# Design review: a minibinder for a hydrophobic Cyanophora paradoxa protein

A target rich in leucine, isoleucine and phenylalanine poses a problem of specificity: it offers plenty of nonpolar surface to bury, but few directional interactions to hold a partner in one orientation. Here that target is the uncharacterized 21.2 kDa protein of the psbX-ycf33 intergenic region of Cyanophora paradoxa, and the partner is a three-helix minibinder of 78 residues. All structures and outcomes below are computed, so they are plausible predictions that no measurement has checked.

Target sequence: MKTTKSFIIIWTFIGFLLNLLALFTPFELPLFDIADKTNTTYLRMGISFQVASNLFISCVSGATPAKYAQILYLIIGIFGEPLYMTGNSYDMTQDPSWGYVIGSFGASERAGEKAFEKKLSLLNILISSYSGLFVIHAYGAIGLLLHSKSWEHWKSYLIMYSLIPLPSQLVMIFLTSILAFLFRKILD

Starting binder: SEEEEEADDEKALALMKRVIKGFIVQVELGRILAEKSGEPFPLPKATFLFLADVALTITLEDISLVMRVYRRAYRKSN

A model of the two together, with the target as the first chain:
């Protein structure tokens, strides 16, 4: 897909709005009590539609608008929220989930490129979305390793930050992949 | 045409500016209300009001712009 300046502006903005809307859409499977046990930015994001919405925008509009939407959302979260909440500065180096944030940018690139490499099909969109999810967790696991003091510490982080939210993410991404396919199919 | 693309670029920028102004207004109102009530800044409520404002102010022309820009990009790839 060849993109224009106006396409990029519009779809960056749509991606940003979807990220904001995702704040109101936690999707926690009843087997895990994640919401009561987490206070990290990524874990809250992982049990909401924010991950799925990022991959949706990647599959619909391509990698570039999806990455820009993530950058815009991050800039507002880092600078806007602390100033208005009269809160503390966010220190990403103290957050073990830092790698998951970096991975979300890589996921936008991976999923967006794969979604437009082949002819539109639901299977290709599913493969693209789940490959993006893999990138998120791969970067996240590396980031957790850098924050871990031992093999057992790393395994407990991995369970908390990857394994617990994964079932919710798989379901949400399946649903948003169907929506992405339908959106592109209707406009075909 | 190149003229249509330039017009769409101007319209997209105007749309972006309009919504950014709406976001700033909703956040400022939330901050002012938090100060007057003595309660914490109501970020979820401010975000909800911002999204509602977007939904109430978006026009059929704005939707048409989004769809036209998407179809143009899709056709250029074919």
């Amino acid at each position: 897909m060849k993109t224009t300046k106006s396409f990029i502006i519009i779809w960056t903005f749509i991606g940003f709005l979807l990220n904001l809307l995702a704040l109101f859409t936690p999707f926690e499977l009843p087997l895990f009590d994640i919401a009561d046990k987490t206070n990290t930015t990524y874990l809250r994001m992982g049990i909401s539609f924010q991950v799925a919405s990022n991959l949706f925008i990647s599959c619909v509009s391509g990698a570039t608008p999806a990455k820009y939407a993530q950058i815009l959302y991050l800039i507002i979260g880092i600078f806007g929220e602390p100033l208005y909440m009269t809160g503390n500065s966010y220190d990403m180096t103290q957050d073990p989930s830092w790698g998951y944030v970096i991975g979300s940018f890589g996921a936008s690139e991976r999923a967006g490129e794969k979604a437009f490499e082949k002819k539109l099909s639901l299977l290709n969109i599913l493969i693209s979305s789940y490959s993006g999810l893999f990138v998120i967790h791969a970067y996240g696991a590396i980031g957790l390793l850098l924050h871990s003091k031992s093999w057992e510490h790393w395994k407990s982080y991995l369970i908390m930050y990857s394994l617990i939210p994964l079932p919710s993410q798989l379901v949400m991404i399946f649903l948003t992949s169907i929506l992405a396919f339908l959106f592109r199919k209707i406009l075909d | 045409s190149e003229e249509e693309e330039e017009a769409d670029d101007e319209k997209a920028l105007a749309l972006m500016k309009r919504v950014i102004k709406g976001f700033i207004v909703q956040v400022e109102l939330g901050r002012i209300l938090a100060e007057k009530s003595g309660e914490p800044f109501p970020l979820p409520k401010a975000t909800f009001l911002f999204l509602a404002d977007v939904a109430l102010t978006i026009t059929l022309e704005d939707i048409s712009l989004v769809m036209r820009v998407y179809r143009r990009a899709y056709r250029k790839s074919n």

Each candidate is made from the parent, the best design so far, and is compared with it.

## 1. R31K/V69M/Y70I

This candidate's predicted affinity is far lower than the parent's. In the parent, Y70 on helix 3 lies among target M1, F7, W11, V60, F183 and L187 and hydrogen-bonds to the V60 backbone. Binder V69 meets target S6, F7 and I10, while binder R31 has no steady partner. The candidate cannot be placed reliably. Losing the tyrosine is a plausible cause, though it is not isolated.

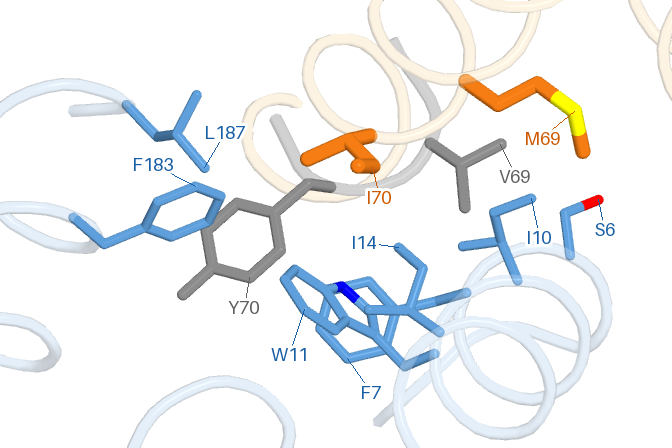
Y70I and V69M near target F7, I10 and W11, with old side chains gray, new ones orange and target residues blue. Dashes in these pictures mark polar contacts in a single prediction; some don't hold up in repeat predictions, and the text doesn't count them.

## 2. A12Q/L43K

The model suggests that A12Q/L43K leaves affinity lower than before. The parent's A12, on helix 1, sits against target S6 and I10, while its L43, on helix 2, makes no lasting contact. No dependable binding mode remains. Glutamine may crowd the alanine's site, but the new lysine could also be responsible.

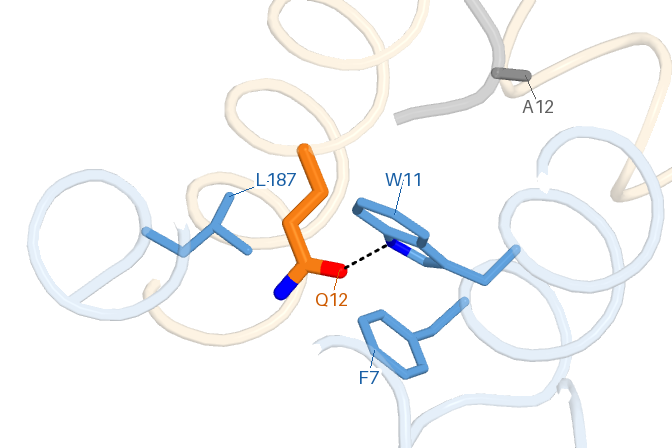
A12Q, with the parent overlaid on the new pose, near target F7, W11 and L187.

## 3. M16L/L51W

Applied to this binder, M16L/L51W is predicted to be neutral for binding. Binder L16 keeps target I9 and adds F13. On helix 2, W51 keeps target L21 but exchanges L20 and F24 for L17, including a hydrogen bond to its backbone. The binder shifts, and gains and losses appear to cancel. The starting design remains the parent.

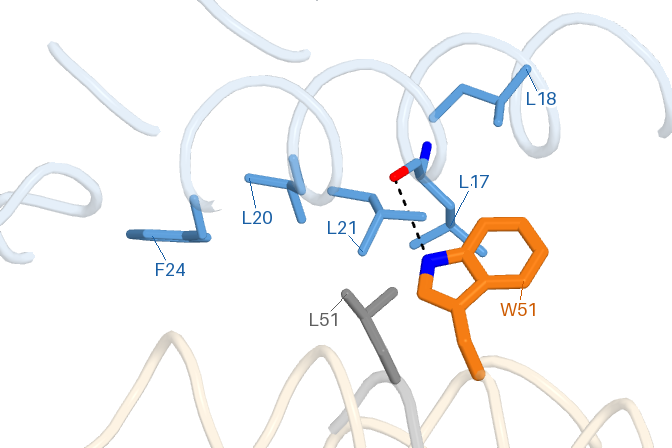
L51W beside target L17, L20, L21 and F24.

## 4. Y74R

With Y74R, predicted binding goes up. The tyrosine on helix 3 rests against target M1 and D188. Arginine keeps M1, reaches target F116 and forms a salt bridge with D188. That charge pairing probably outweighs repulsion from the nearby target R184. Y74R is carried forward.

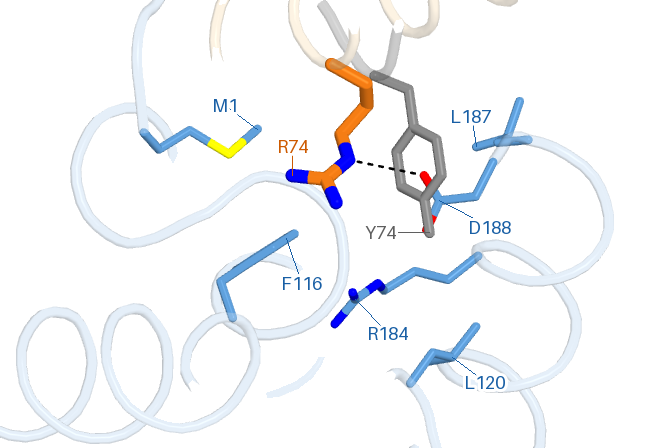
Y74R among target M1, F116, R184 and D188.

## 5. K36A

The computed effect of K36A on binding is neutral. Neither lysine nor alanine at this helix 1 position engages the target steadily, which fits the result. New contacts elsewhere, with target P82 and M85, bring no evident benefit, and the change is not kept.

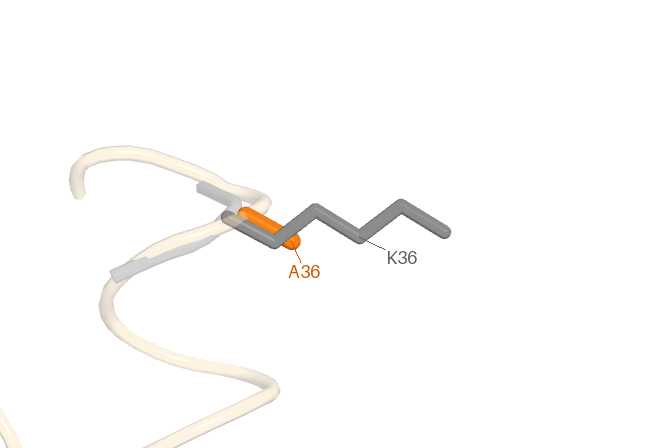
K36A, with the parent overlaid on the new pose and no target residue close enough to draw.

## 6. A12G

The A12G candidate's modelled affinity is about the same as the parent's. Removing the methyl group reduces contact with target S6 and I10 to a graze of I10, while helix 2 gains contacts with target G80 and P82. The methyl seems dispensable here, but the parent keeps it.

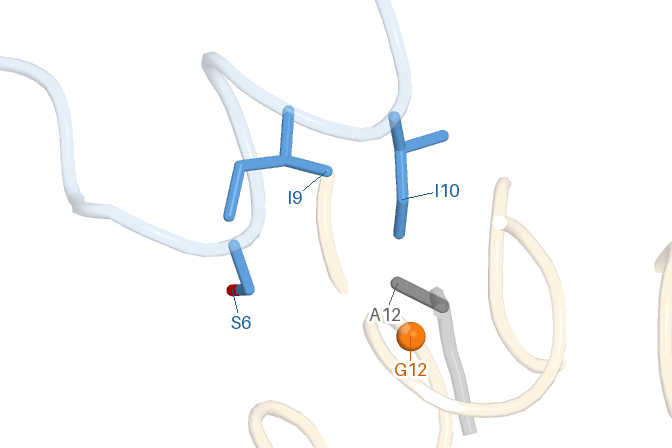
A12G opposite target S6, I9 and I10.

## 7. A12K/L13M

According to the model, A12K/L13M leaves affinity far lower than before. In the parent, A12 meets target S6 and I10, and L13 meets target I9. The candidate has no trustworthy placement. Taken with candidate 2, this suggests that binder position 12 has little room for a long polar side chain, although neither candidate tests that alone.

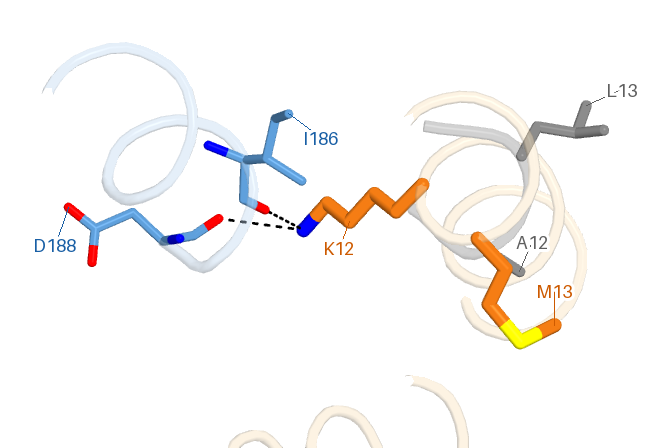
A12K/L13M, with the parent overlaid on the new pose, near target I186 and D188.

## 8. Y70L/S77D

Y70L/S77D is predicted to be neutral for binding. Binder L70 retains target F7 and W11 and adds I10, but gives up V60 and L187. Binder D77 hydrogen-bonds to target T4, where serine used the K2 backbone. The binder moves, and its E6 forms a salt bridge with target K2. These gains may compensate for the missing ring. Neither change is kept.

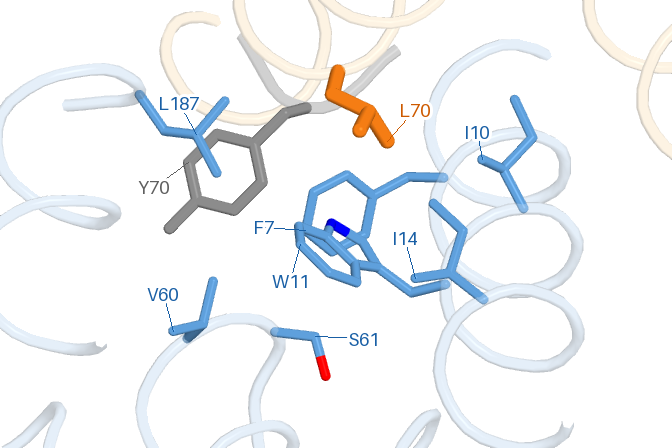
Y70L among target F7, I10, W11, V60 and L187.

## 9. F23N/R74Y

With F23N/R74Y, computed binding stays put. On helix 1, F23 contacts target L20, whereas asparagine only brushes target L83. Binder Y74 replaces the salt bridge to target D188 with a hydrogen bond. Undoing candidate 4 might be expected to cost something, but a new salt bridge between binder R31 and target E81 may offset it. The parent keeps F23 and R74.

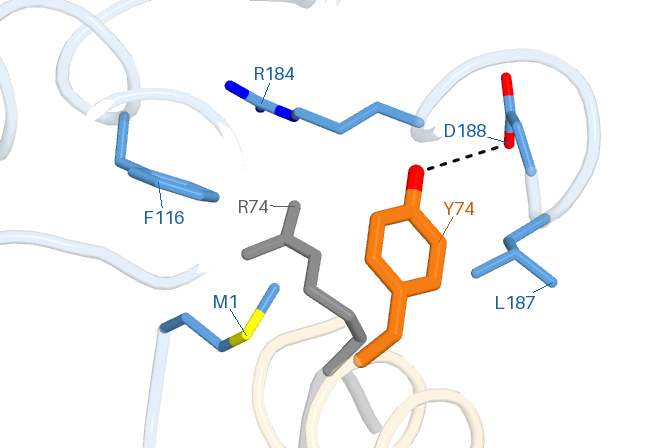
R74Y near target M1, F116, R184 and D188.

## 10. E5A/P44K

The predicted effect of E5A/P44K on binding, judged against the parent, is an improvement. On helix 2, K44 lies against target F24, which proline only skims. On helix 1, A5 loses the glutamate's faint contact with target T4. Lysine's methylene chain may cover the aromatic ring better, but the two contributions cannot be separated. Both changes are carried forward.

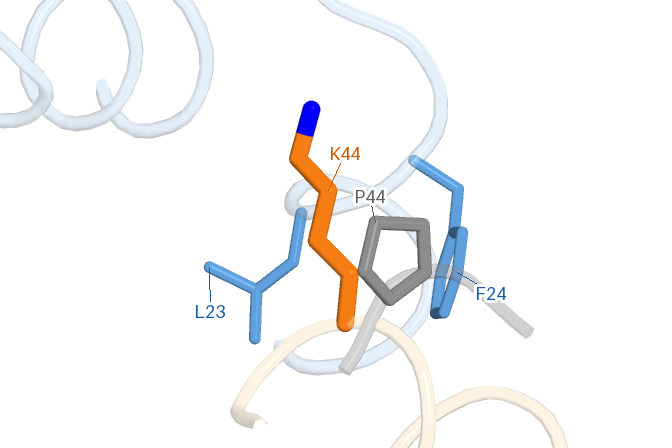
P44K beside target L23 and F24.

## 11. D9Y/F23I/R74D

This candidate's expected affinity is far below the parent's. In the parent, D9 hydrogen-bonds to target S6, F23 contacts target F16, L20 and I76, and R74 pairs with target D188. With all three replaced, the model finds no convincing complex. Losing the carboxylate on helix 1 and putting an acid near D188 are both plausible costs, as is losing the phenyl ring.

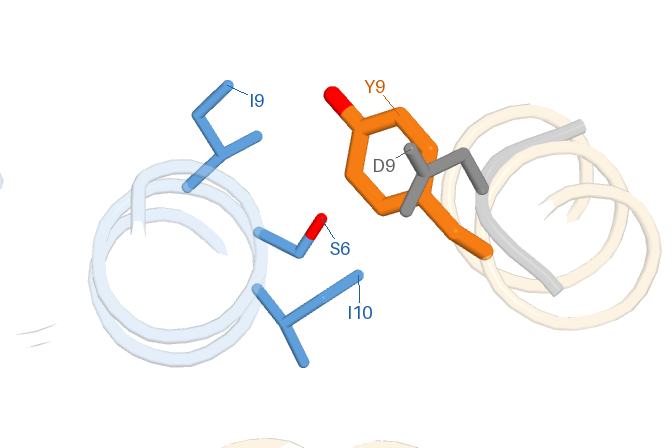
D9Y, with the parent overlaid on the new pose, near target S6, I9 and I10.

## 12. A12G/S64Q

The model suggests that A12G/S64Q lowers affinity. Binder G12 has only glancing contact with target S6 and I10, and position 64 on helix 3 has no steady partner before or after. The binder shifts toward target K2 and loses contacts elsewhere, including a hydrogen bond from its D9 to target S6. Since A12G alone is neutral on an earlier parent, the missing methyl is an incomplete explanation.

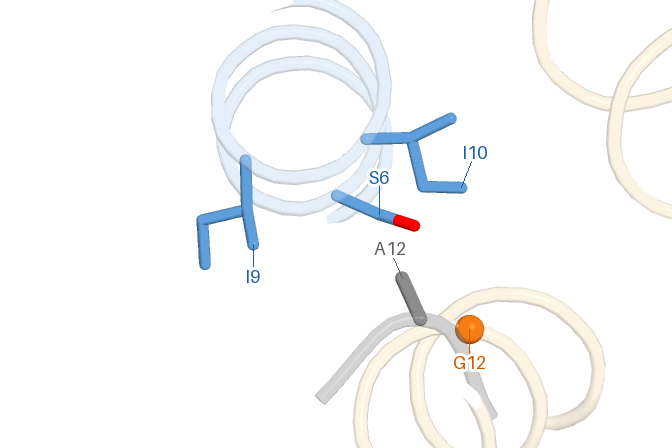
A12G facing target S6, I9 and I10.

## 13. F41S/K44E/Y70L

Applied to the parent, F41S/K44E/Y70L is predicted to be neutral for binding. The pose shifts, and binder S41, in a loop, comes just within reach of target Y84. Binder E44 meets target F24 as lysine does, suggesting that the contact needs no positive charge. Binder L70 holds target F7, W11 and L187 and adds I10, but loses V60 and F183. The parent is unchanged.

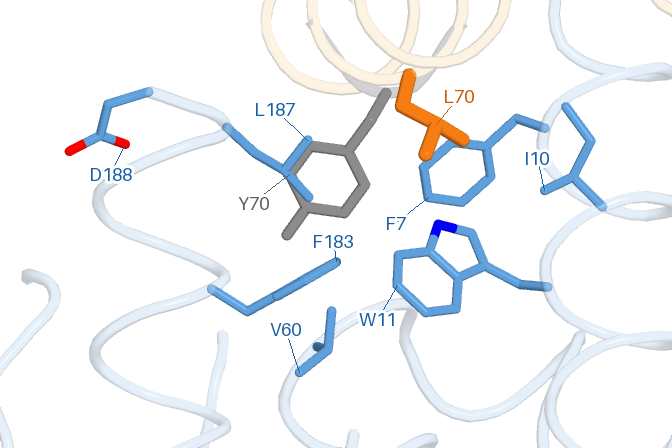
Y70L surrounded by target F7, I10, W11 and L187.

## 14. T47L/Y70V

With T47L/Y70V, predicted binding drops sharply. The parent's T47, on helix 2, touches target L20, L23 and F24, and its Y70 fills the site around target F7 and W11. The candidate's placement is too uncertain to interpret. Valine and isoleucine at binder position 70 both accompany large losses while leucine does not, so β-branching may fit this helical site poorly. Their companion changes could also contribute.

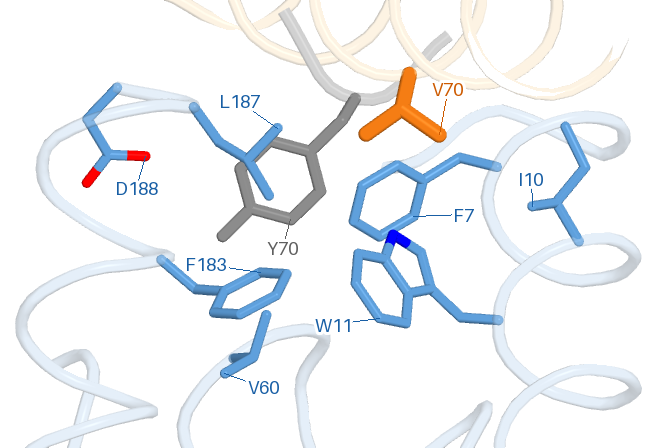
Y70V near target F7, W11, V60, F183 and L187.

## 15. A12G/L13Q/V54A

The modelled effect of A12G/L13Q/V54A on binding is an improvement. Binder position 13 moves from target I9 to K5 and S6, a more polar patch that should suit glutamine. Binder G12 only grazes target S6, and A54 on helix 2 gives up the valine's contact with target L17. Only the glutamine gains partners, but that does not establish it as the cause. All three changes are carried forward.

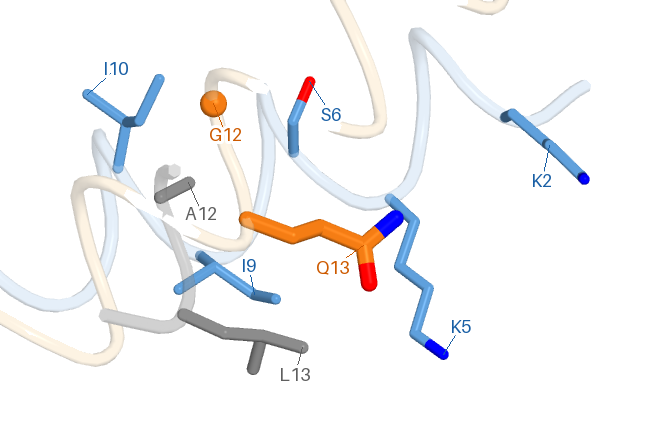
L13Q and A12G near target K5, S6, I9 and I10.

## 16. Q13Y/R31T/F41Y

This candidate's computed affinity roughly matches the parent's. Binder Y13 leaves target K5 and S6 for I9, and T31 brushes target P82 and L83. In the binder loop, Y41 trades target Y84 for L83, adding a backbone-to-backbone hydrogen bond. The contacts seem to be redistributed without net gain, and the parent stands.

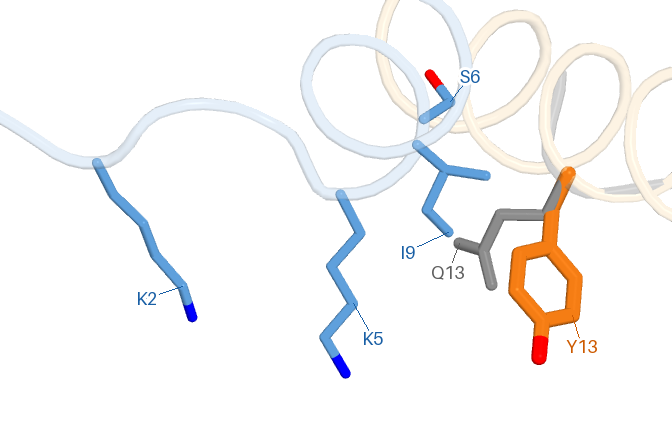
Q13Y beside target K5, S6 and I9.

## 17. D9E

The model suggests that D9E leaves affinity slightly higher than before. The aspartate on helix 1 hydrogen-bonds to the side chain and backbone of target S6. Glutamate keeps those bonds and adds target T4 and the K5 backbone. Its extra methylene probably brings the carboxylate closer to the start of the target helix, where backbone amides typically lack partners. D9E is carried forward.

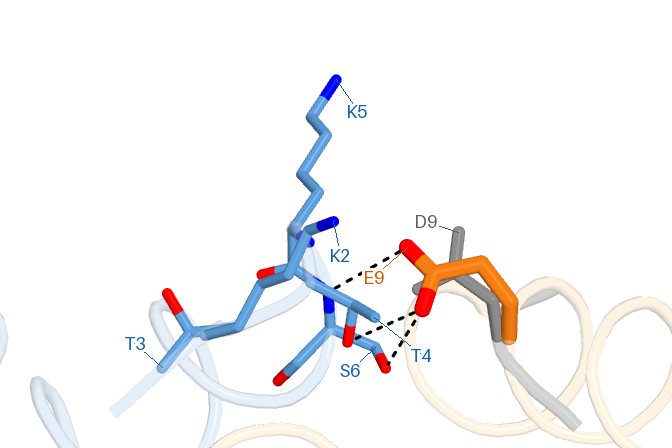
D9E alongside target T4, K5 and S6.

## 18. I20F/L43Y

I20F/L43Y is predicted to be neutral for binding. On helix 1, F20 keeps target F13 and also reaches F16, L72 and I76. Binder Y43 exchanges the leucine's faint contacts for target E81 and L83. However, the binder shifts and its E9 loses the hydrogen bonds to target S6, which may cancel the added burial. Neither change is kept.

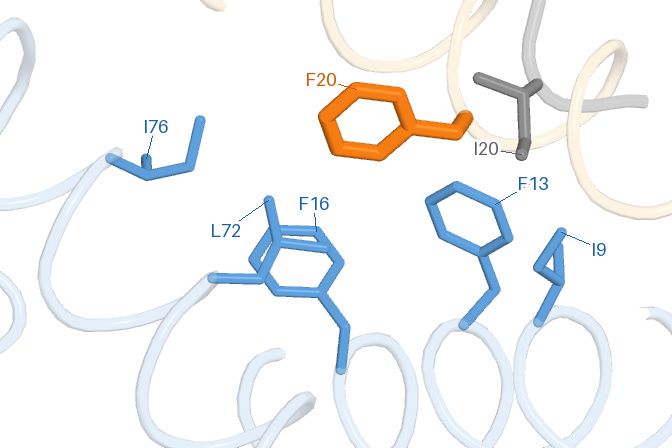
I20F among target F13, F16, L72 and I76.

## 19. S64Q

With S64Q, predicted binding stays about where it is. Neither side chain engages the target steadily, and the change is not kept. This parent already carries G12, so the loss in candidate 12 seems to depend on the surrounding sequence in a way the contacts do not explain.

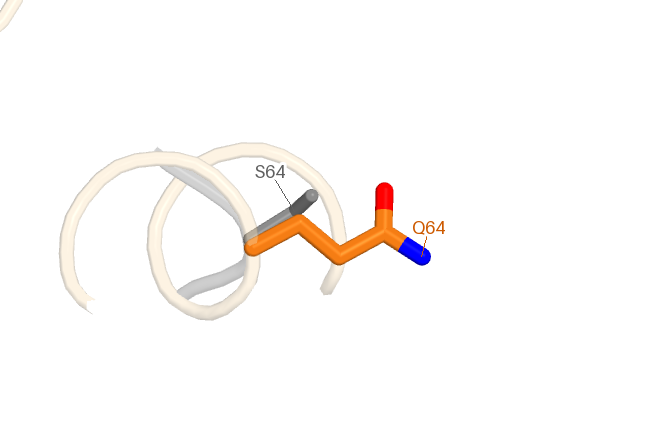
S64Q, with no target residue close enough to draw.

## The final design and what the target favors

The best design is candidate 17, which carries E5A/D9E/A12G/L13Q/P44K/V54A/Y74R. It is predicted to bind far better than the starting binder, and its interface is modelled with confidence.

Final binder: SEEEAEADEEKGQALMKRVIKGFIVQVELGRILAEKSGEPFPLKKATFLFLADAALTITLEDISLVMRVYRRARRKSN

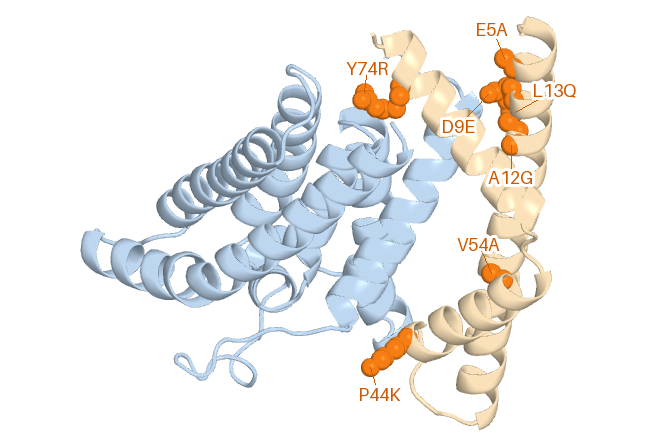
The final complex, with the target pale blue, the binder pale orange and side chains that differ from the start as orange spheres.

The predictions favor a broad hydrophobic face with polar anchors at the target's termini. On helix 1, binder M16, V19, I20 and F23 gather around target F13. On helix 2, binder F48, F50 and L51 cover target L17 and L21, while T47 and a long side chain at position 44 meet target F24. On helix 3, Y70 occupies the site lined by target F7, W11, V60, F183 and L187, and leucine is tolerated there in the combinations tried.

The anchors have the cleanest support, because each is tested alone: arginine at binder position 74 to pair with target D188 and, by a smaller margin, glutamate at position 9 to hydrogen-bond with target T4, K5 and S6. Nearby, the predictions favor alanine or glycine at binder position 12, with glutamine a suitable choice at 13.

On the less direct evidence of combined changes, they disfavor long polar residues at binder position 12, β-branched residues at 70, and replacing both anchors at once. Larger aromatics at 20, 43 and 51 accompany shifts in pose with no predicted gain, so extra hydrophobic contact should be weighed against the interactions it displaces.